User: The target is a bifunctional RNase H/acid phosphatase from the Microgenomates group, possibly just one domain: MSTLTIHTDGGSRGNPGPAACAAVFLNPDREVVYSTSRYLGHTTNNEAEYRGVILALETILADLNKYSEFSSLQFVLDSELVVFQLTGRYKIKNTNLQQLATTTHQLIRQINKPTSFTHVKRHLNTLPDELLNQELDRH

The starting nanobody binder, numbered sequentially along its chain, is: QVQLVESGGGLVQAEGSLRLSCLVSGDVSRPYIMGWYRQAPGKQREFVARILSGGNTKYADSVRGRFTISKDNSKKTLYLQMGSLQPEDTAVYYCRLLTDLPYWGQGTQVTVSS

Every structure and outcome here is a computed prediction, not a laboratory measurement.

The binder's R30, in CDR1, rests against target R30 and forms a salt bridge with target E31. Does R30K make a better or a worse binder?

Reply: A better one, by prediction, so this design becomes the incumbent. K30 keeps both the packing and the salt bridge. Lysine's smaller charged tip may sit more comfortably beside the target's arginine, though the contacts alone don't explain the gain.

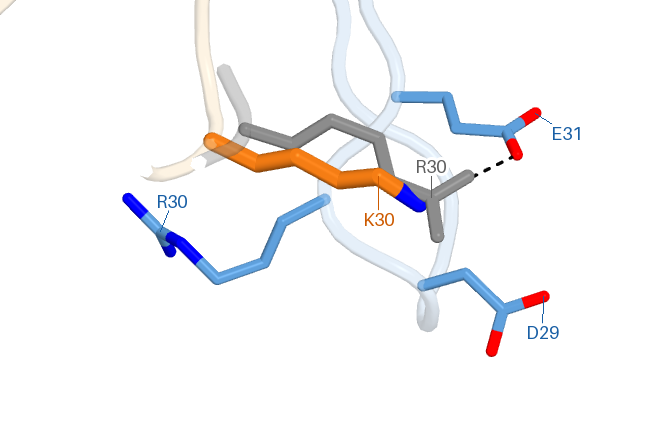
R30K beside target D29, R30 and E31, with the old side chain gray, the new one orange and target residues blue. Throughout, dashed lines are the polar contacts of just the one model drawn; the text follows the consensus of the predictions, so the two can differ.

User: In CDR1, P31 lies against target L26 and L127, while K58 in CDR2 has no steady partner. Would P31M with K58W compromise the binder's hold?

Reply: Yes, the predicted hold weakens, and the incumbent stays. M31 adds target H7 to proline's contacts, W58 meets target Y34, and binder N56 hydrogen-bonds to the backbone of target V33. However, K30 loses its packing against target R30 and its salt bridge. That may outweigh the additions, but neither replacement can be blamed alone.

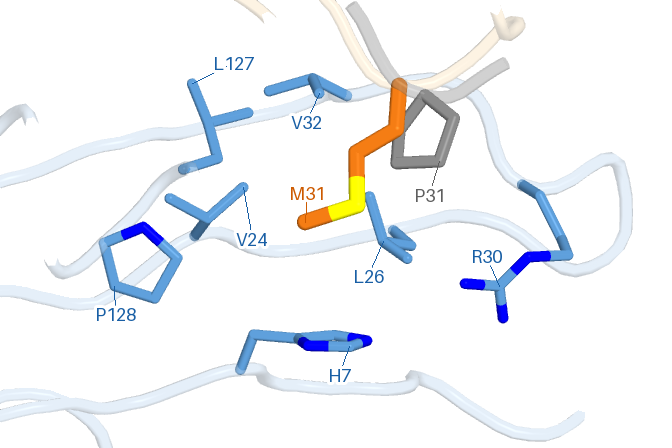
P31M among target H7, V24, L26, R30, V32, L127 and P128.

User: S53 in CDR2 only grazes target E31 and V32. Does S53T tend to improve or spoil binding?

Reply: On this incumbent it spoils predicted binding badly, leaving no reliable placement for the binder. Threonine's extra methyl group may be awkward in the loop as it currently sits, but there are no contacts to confirm that.

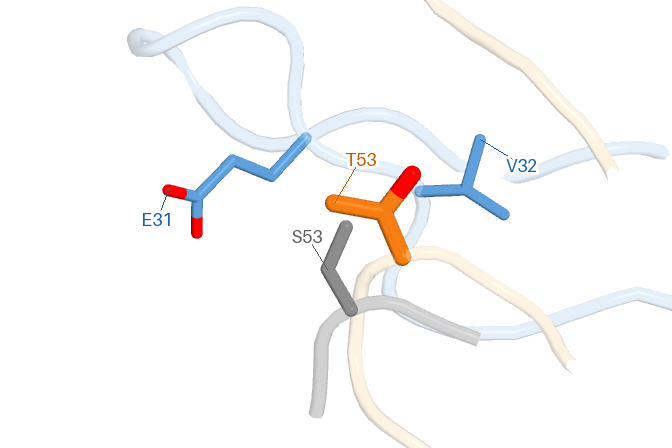
S53T near target E31 and V32.

User: The binder's Y32, in CDR1, just brushes target V32. Is Y32K harmful or helpful to the complex?

Reply: Very harmful in the prediction, which finds no convincing arrangement of the pair. Since the tyrosine hardly meets the target, its ring may instead support the binder's own loop, a job that suits a flexible, charged lysine poorly.

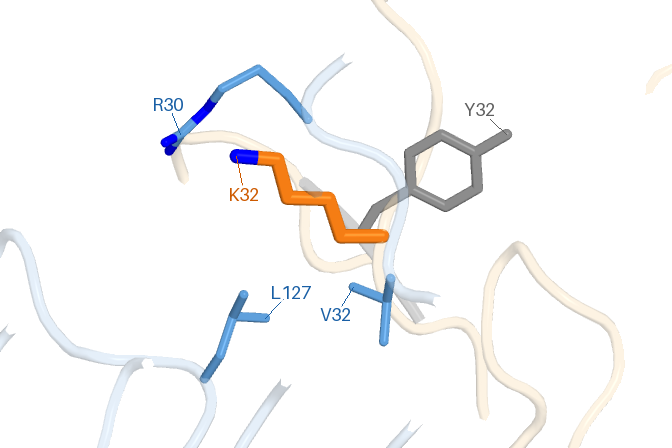
Y32K with target R30, V32 and L127.

User: L98 in CDR3 presses against target L127 and E130. Is the binder better or worse with L98Q?

Reply: Worse, as modelled. Q98 touches the same residues, while in the framework Y37 gains a hydrogen bond to target E130 and F47 meets target Q134. Despite those additions, a polar amide is probably a poorer partner than leucine for the target's nonpolar L127.

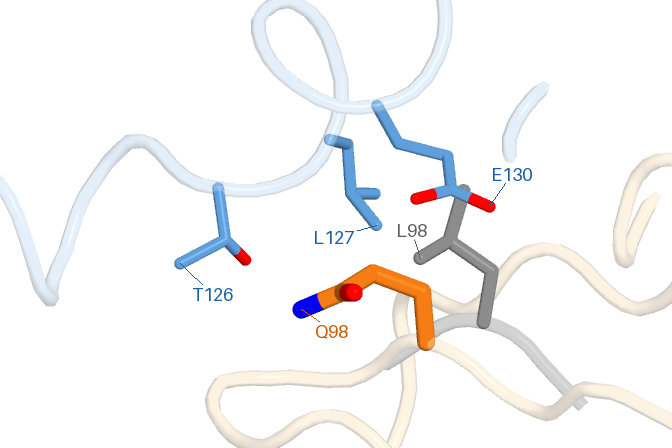
L98Q beside target T126, L127 and E130.

User: Back at binder S53, with its faint contact to target E31 and V32, would S53H loosen the hold?

Reply: Yes, it is expected to. The binder docks differently, with the backbone of H53 hydrogen-bonding to target E130. The bulky ring may not fit beside the target's E31 and V32 in the earlier arrangement.

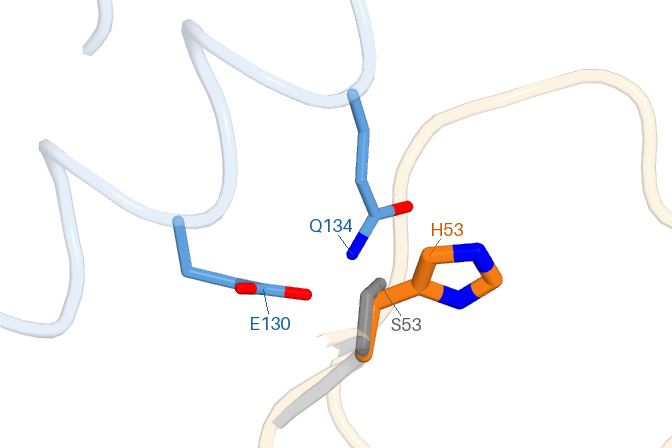
S53H with target E130 and Q134, the old binder laid onto the new pose.

User: The incumbent still has L98 against target L127 and E130. Does L98W improve binding or spoil it?

Reply: It spoils predicted binding severely. W98 has the same partners, so the contacts offer no clear explanation. With glutamine also faring poorly, the position seems to favor leucine's size and shape as well as its nonpolar character.

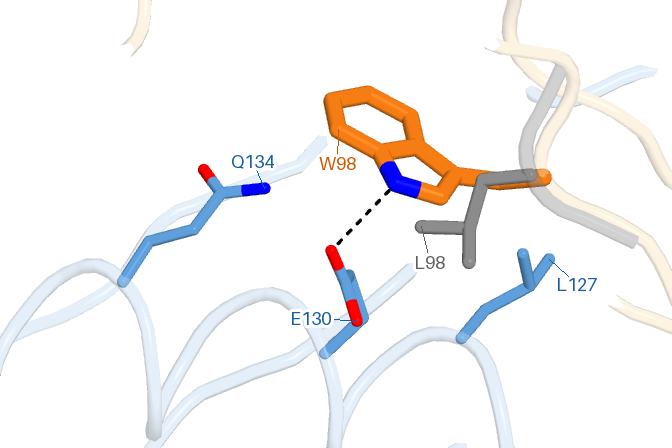
L98W near target L127, E130 and Q134.

User: L52 in CDR2 lies across target V32, V33 and Y34. Does L52V harm or help the complex?

Reply: It helps greatly in the prediction, and the incumbent now carries R30K and L52V. V52 touches only target V32, but binder R50 gains a hydrogen bond to target S37 and packing against target L131, and binder F47 meets target Q134. The shorter side chain plausibly lets the surrounding surface settle closer.

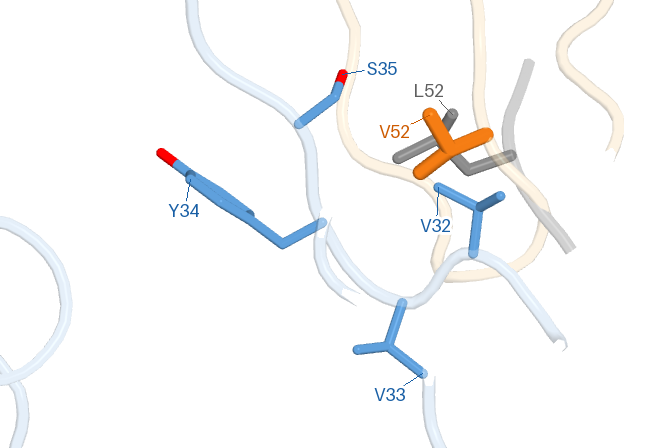
L52V alongside target V32, V33, Y34 and S35.

User: N56 in CDR2 leans on target Y34 and hydrogen-bonds to both the backbone and side chain of target S35. Does N56Y give a better or a worse binder?

Reply: A far worse one, as computed. Y56 still meets target Y34 but loses the bonds to S35. Binder S53 gains a bond to the backbone of target V32, yet binder I33, F47 and R50 lose contact with target V32, Q134 and S37, respectively. Asparagine's compact amide can both donate and accept hydrogen bonds, and probably fits this strand as a long aromatic side chain cannot.

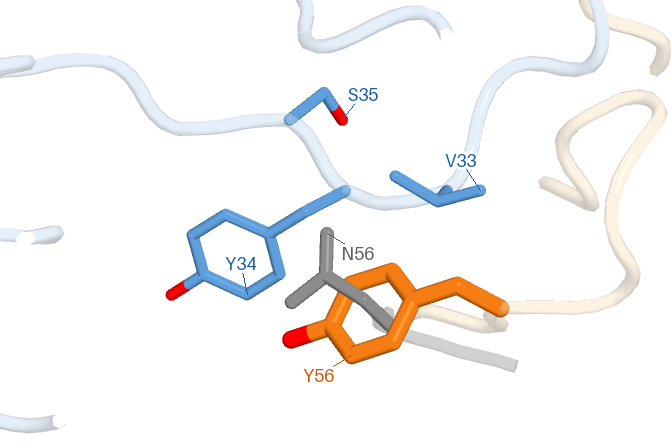
N56Y beside target V33, Y34 and S35.

User: Binder S53 and G54 now both make backbone-to-backbone hydrogen bonds with target V32. Would S53T with G54S compromise the hold?

Reply: Unlikely; the predicted hold tightens, and both replacements join the incumbent. The backbone bonds persist, T53 rests against target E31, and S54 touches target V33 and hydrogen-bonds to its backbone. Binder R50 also gains a bond to target S35. S53T fares badly in the earlier design, so its effect appears to depend on its neighbors, perhaps the smaller V52.

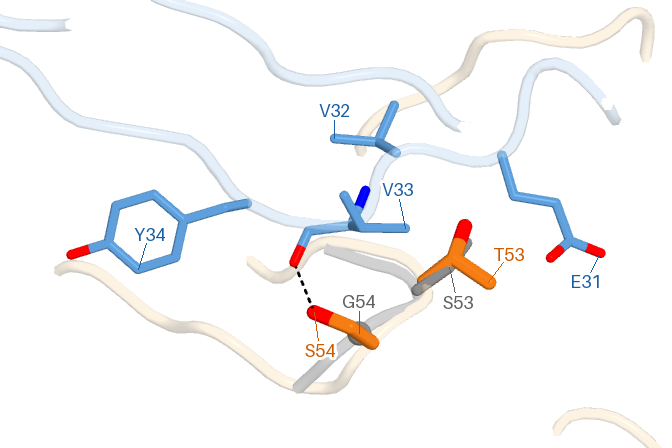
G54S and S53T with target E31, V32, V33 and Y34.

User: I33 in CDR1 nestles among target V24, V32, L127 and L131. Does I33T tend to improve or spoil binding?

Reply: It is predicted to spoil it badly, and no dependable pose emerges. Isoleucine spans a nonpolar patch between the target's strands and helix. Threonine would likely underfill that space and bury a hydroxyl without a partner.

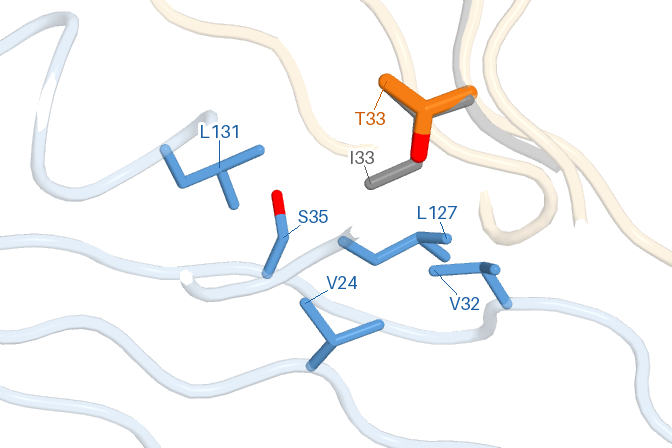
I33T among target V24, V32, S35, L127 and L131, the variant laid onto the earlier design's pose.

User: Binder P31 still sits against target L26 and L127. Is P31D harmful or helpful?

Reply: Strongly harmful, as modelled, with the binder's position left uncertain. Aspartate would put a charge against leucines and remove proline's restraint on the loop, and either could account for the loss.

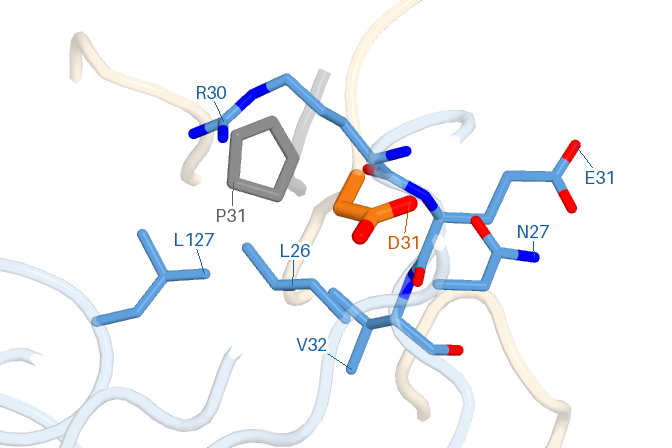
P31D with target L26, N27, R30, E31, V32 and L127, the variant laid onto the earlier design's pose.

User: Binder Y32 skims target V32 and L127, and binder V52 rests on target V32. Do Y32V and V52I together make a better or a worse binder?

Reply: A much worse one, by prediction. The binder's new V32 only grazes target V32, while I52 spreads over target V32, V33 and Y34, much like the earlier leucine. Binder I33, R50 and T53 lose contact with target V24, S35 and E31, respectively. Extra bulk at 52 may hold the surfaces apart, but losing the tyrosine could matter too.

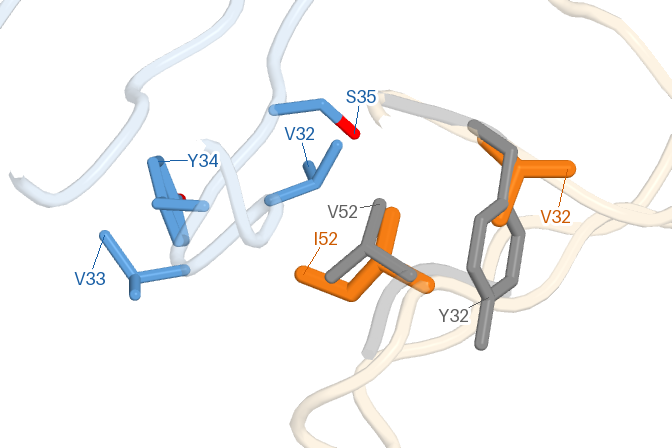
V52I and Y32V near target V32, V33, Y34 and S35.

User: With binder V52 touching just target V32, would V52Y alone weaken the hold?

Reply: Yes, the computed hold weakens sharply, and no trustworthy docking remains. Valine is the smallest residue tried here and fares best, which suggests there is too little room for a ring.

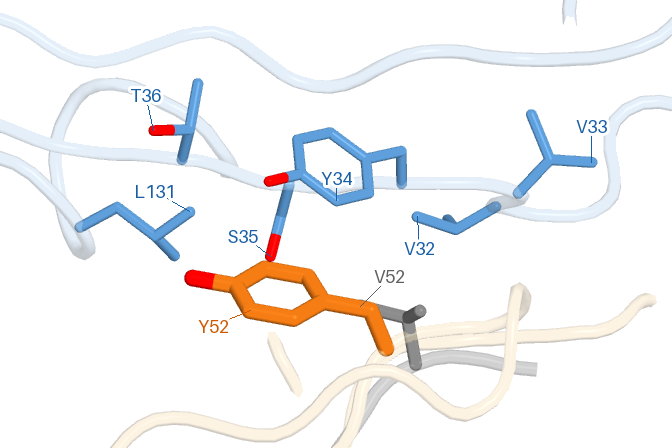
V52Y with target V32, V33, Y34, S35, T36 and L131, the variant laid onto the earlier design's pose.

User: R50 in CDR2 hydrogen-bonds to target S35, S37 and Q134 and lies against L131, while binder Y32 lightly touches target V32 and L127. Does Y32K with R50S improve or spoil binding?

Reply: The pair spoils predicted binding severely, giving no credible pose. Serine is presumably too short to link the target's strand and helix as arginine does. However, Y32K is already very damaging alone in an earlier design, so the cost of R50S cannot be separated out.

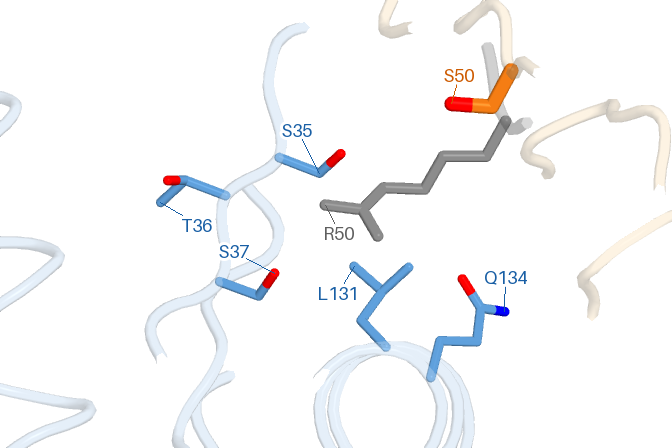
R50S beside target S35, T36, S37, L131 and Q134.

User: Binder P31 contacts target L26 and L127, and binder S54 bonds to the backbone of target V32 and V33. Is P31W with S54W harmful or helpful?

Reply: Very harmful, according to a prediction that cannot place the binder with confidence. Tryptophan could crowd either the leucine patch or the close backbone pairing, and this design doesn't distinguish between them.

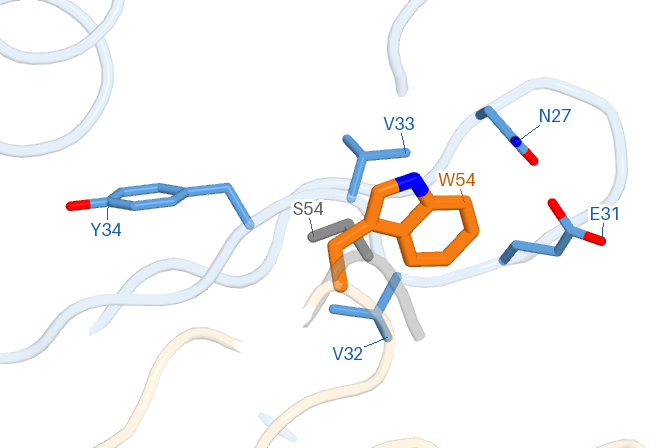
S54W near target N27, E31, V32, V33 and Y34.

User: Besides making those backbone bonds, binder S54 rests against target V33. Is the binder better or worse after the reversal S54G?

Reply: Neither; it is predicted to stay comparable, and the incumbent keeps S54. G54 retains the backbone bond to target V32, though its contacts with target V33 disappear, as does binder R50's bond to target S35. Those extras seem dispensable, hinting that T53 contributes to the earlier paired gain.

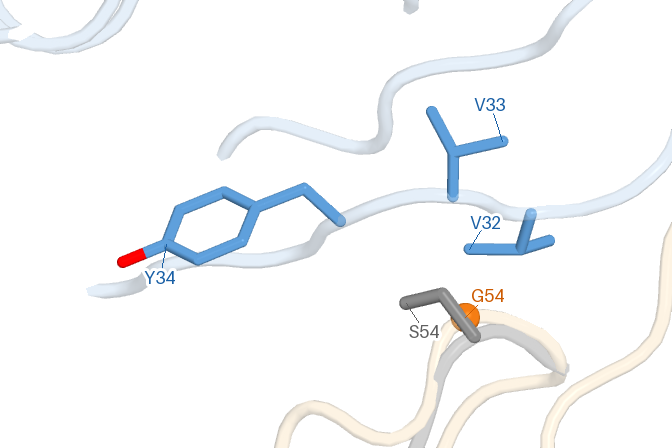
S54G alongside target V32, V33 and Y34.

User: Which design is best overall?

Reply: The one carrying R30K, L52V, S53T and G54S, which has a confidently modelled interface and is predicted to be far better than the start: QVQLVESGGGLVQAEGSLRLSCLVSGDVSKPYIMGWYRQAPGKQREFVARIVTSGNTKYADSVRGRFTISKDNSKKTLYLQMGSLQPEDTAVYYCRLLTDLPYWGQGTQVTVSS

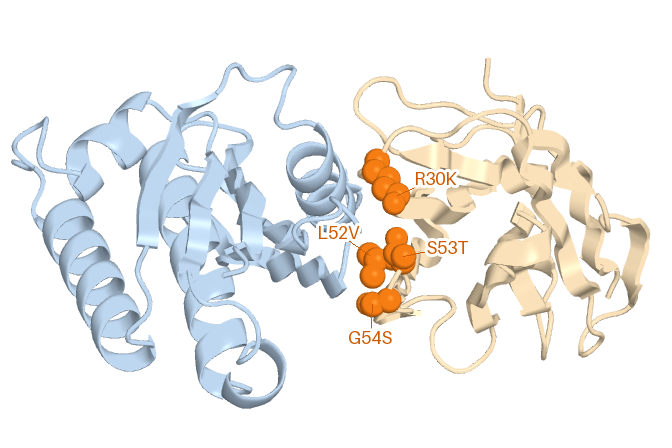
The whole final complex, with the target pale blue, the binder pale orange and side chains that differ from the start as orange spheres.

User: What does this target want from a binder?

Reply: The predictions favor a compact CDR2 lying along target E31 to S37. That means a small nonpolar V52, backbone bonds from 53 and 54 to target V32, and N56's amide against target S35. Serine or glycine serves at 54, while threonine at 53 succeeds only in designs with V52. Binder R50's long side chain links that strand to the target's helix.

They also favor nonpolar P31, I33 and L98 around target L127, with binder Y32 retained, perhaps as support. In the final model, binder K30, K58 and R96 form salt bridges with target E31, E135 and E130, respectively, though no design isolates the value of those charges.

The replacements to avoid, as predicted, are polar or charged ones at binder positions 31, 33 and 98, lysine at 32, and bulky rings at 52, 53, 56 and 98. A close fit across the interface appears to matter more than extra contacts from any one side chain.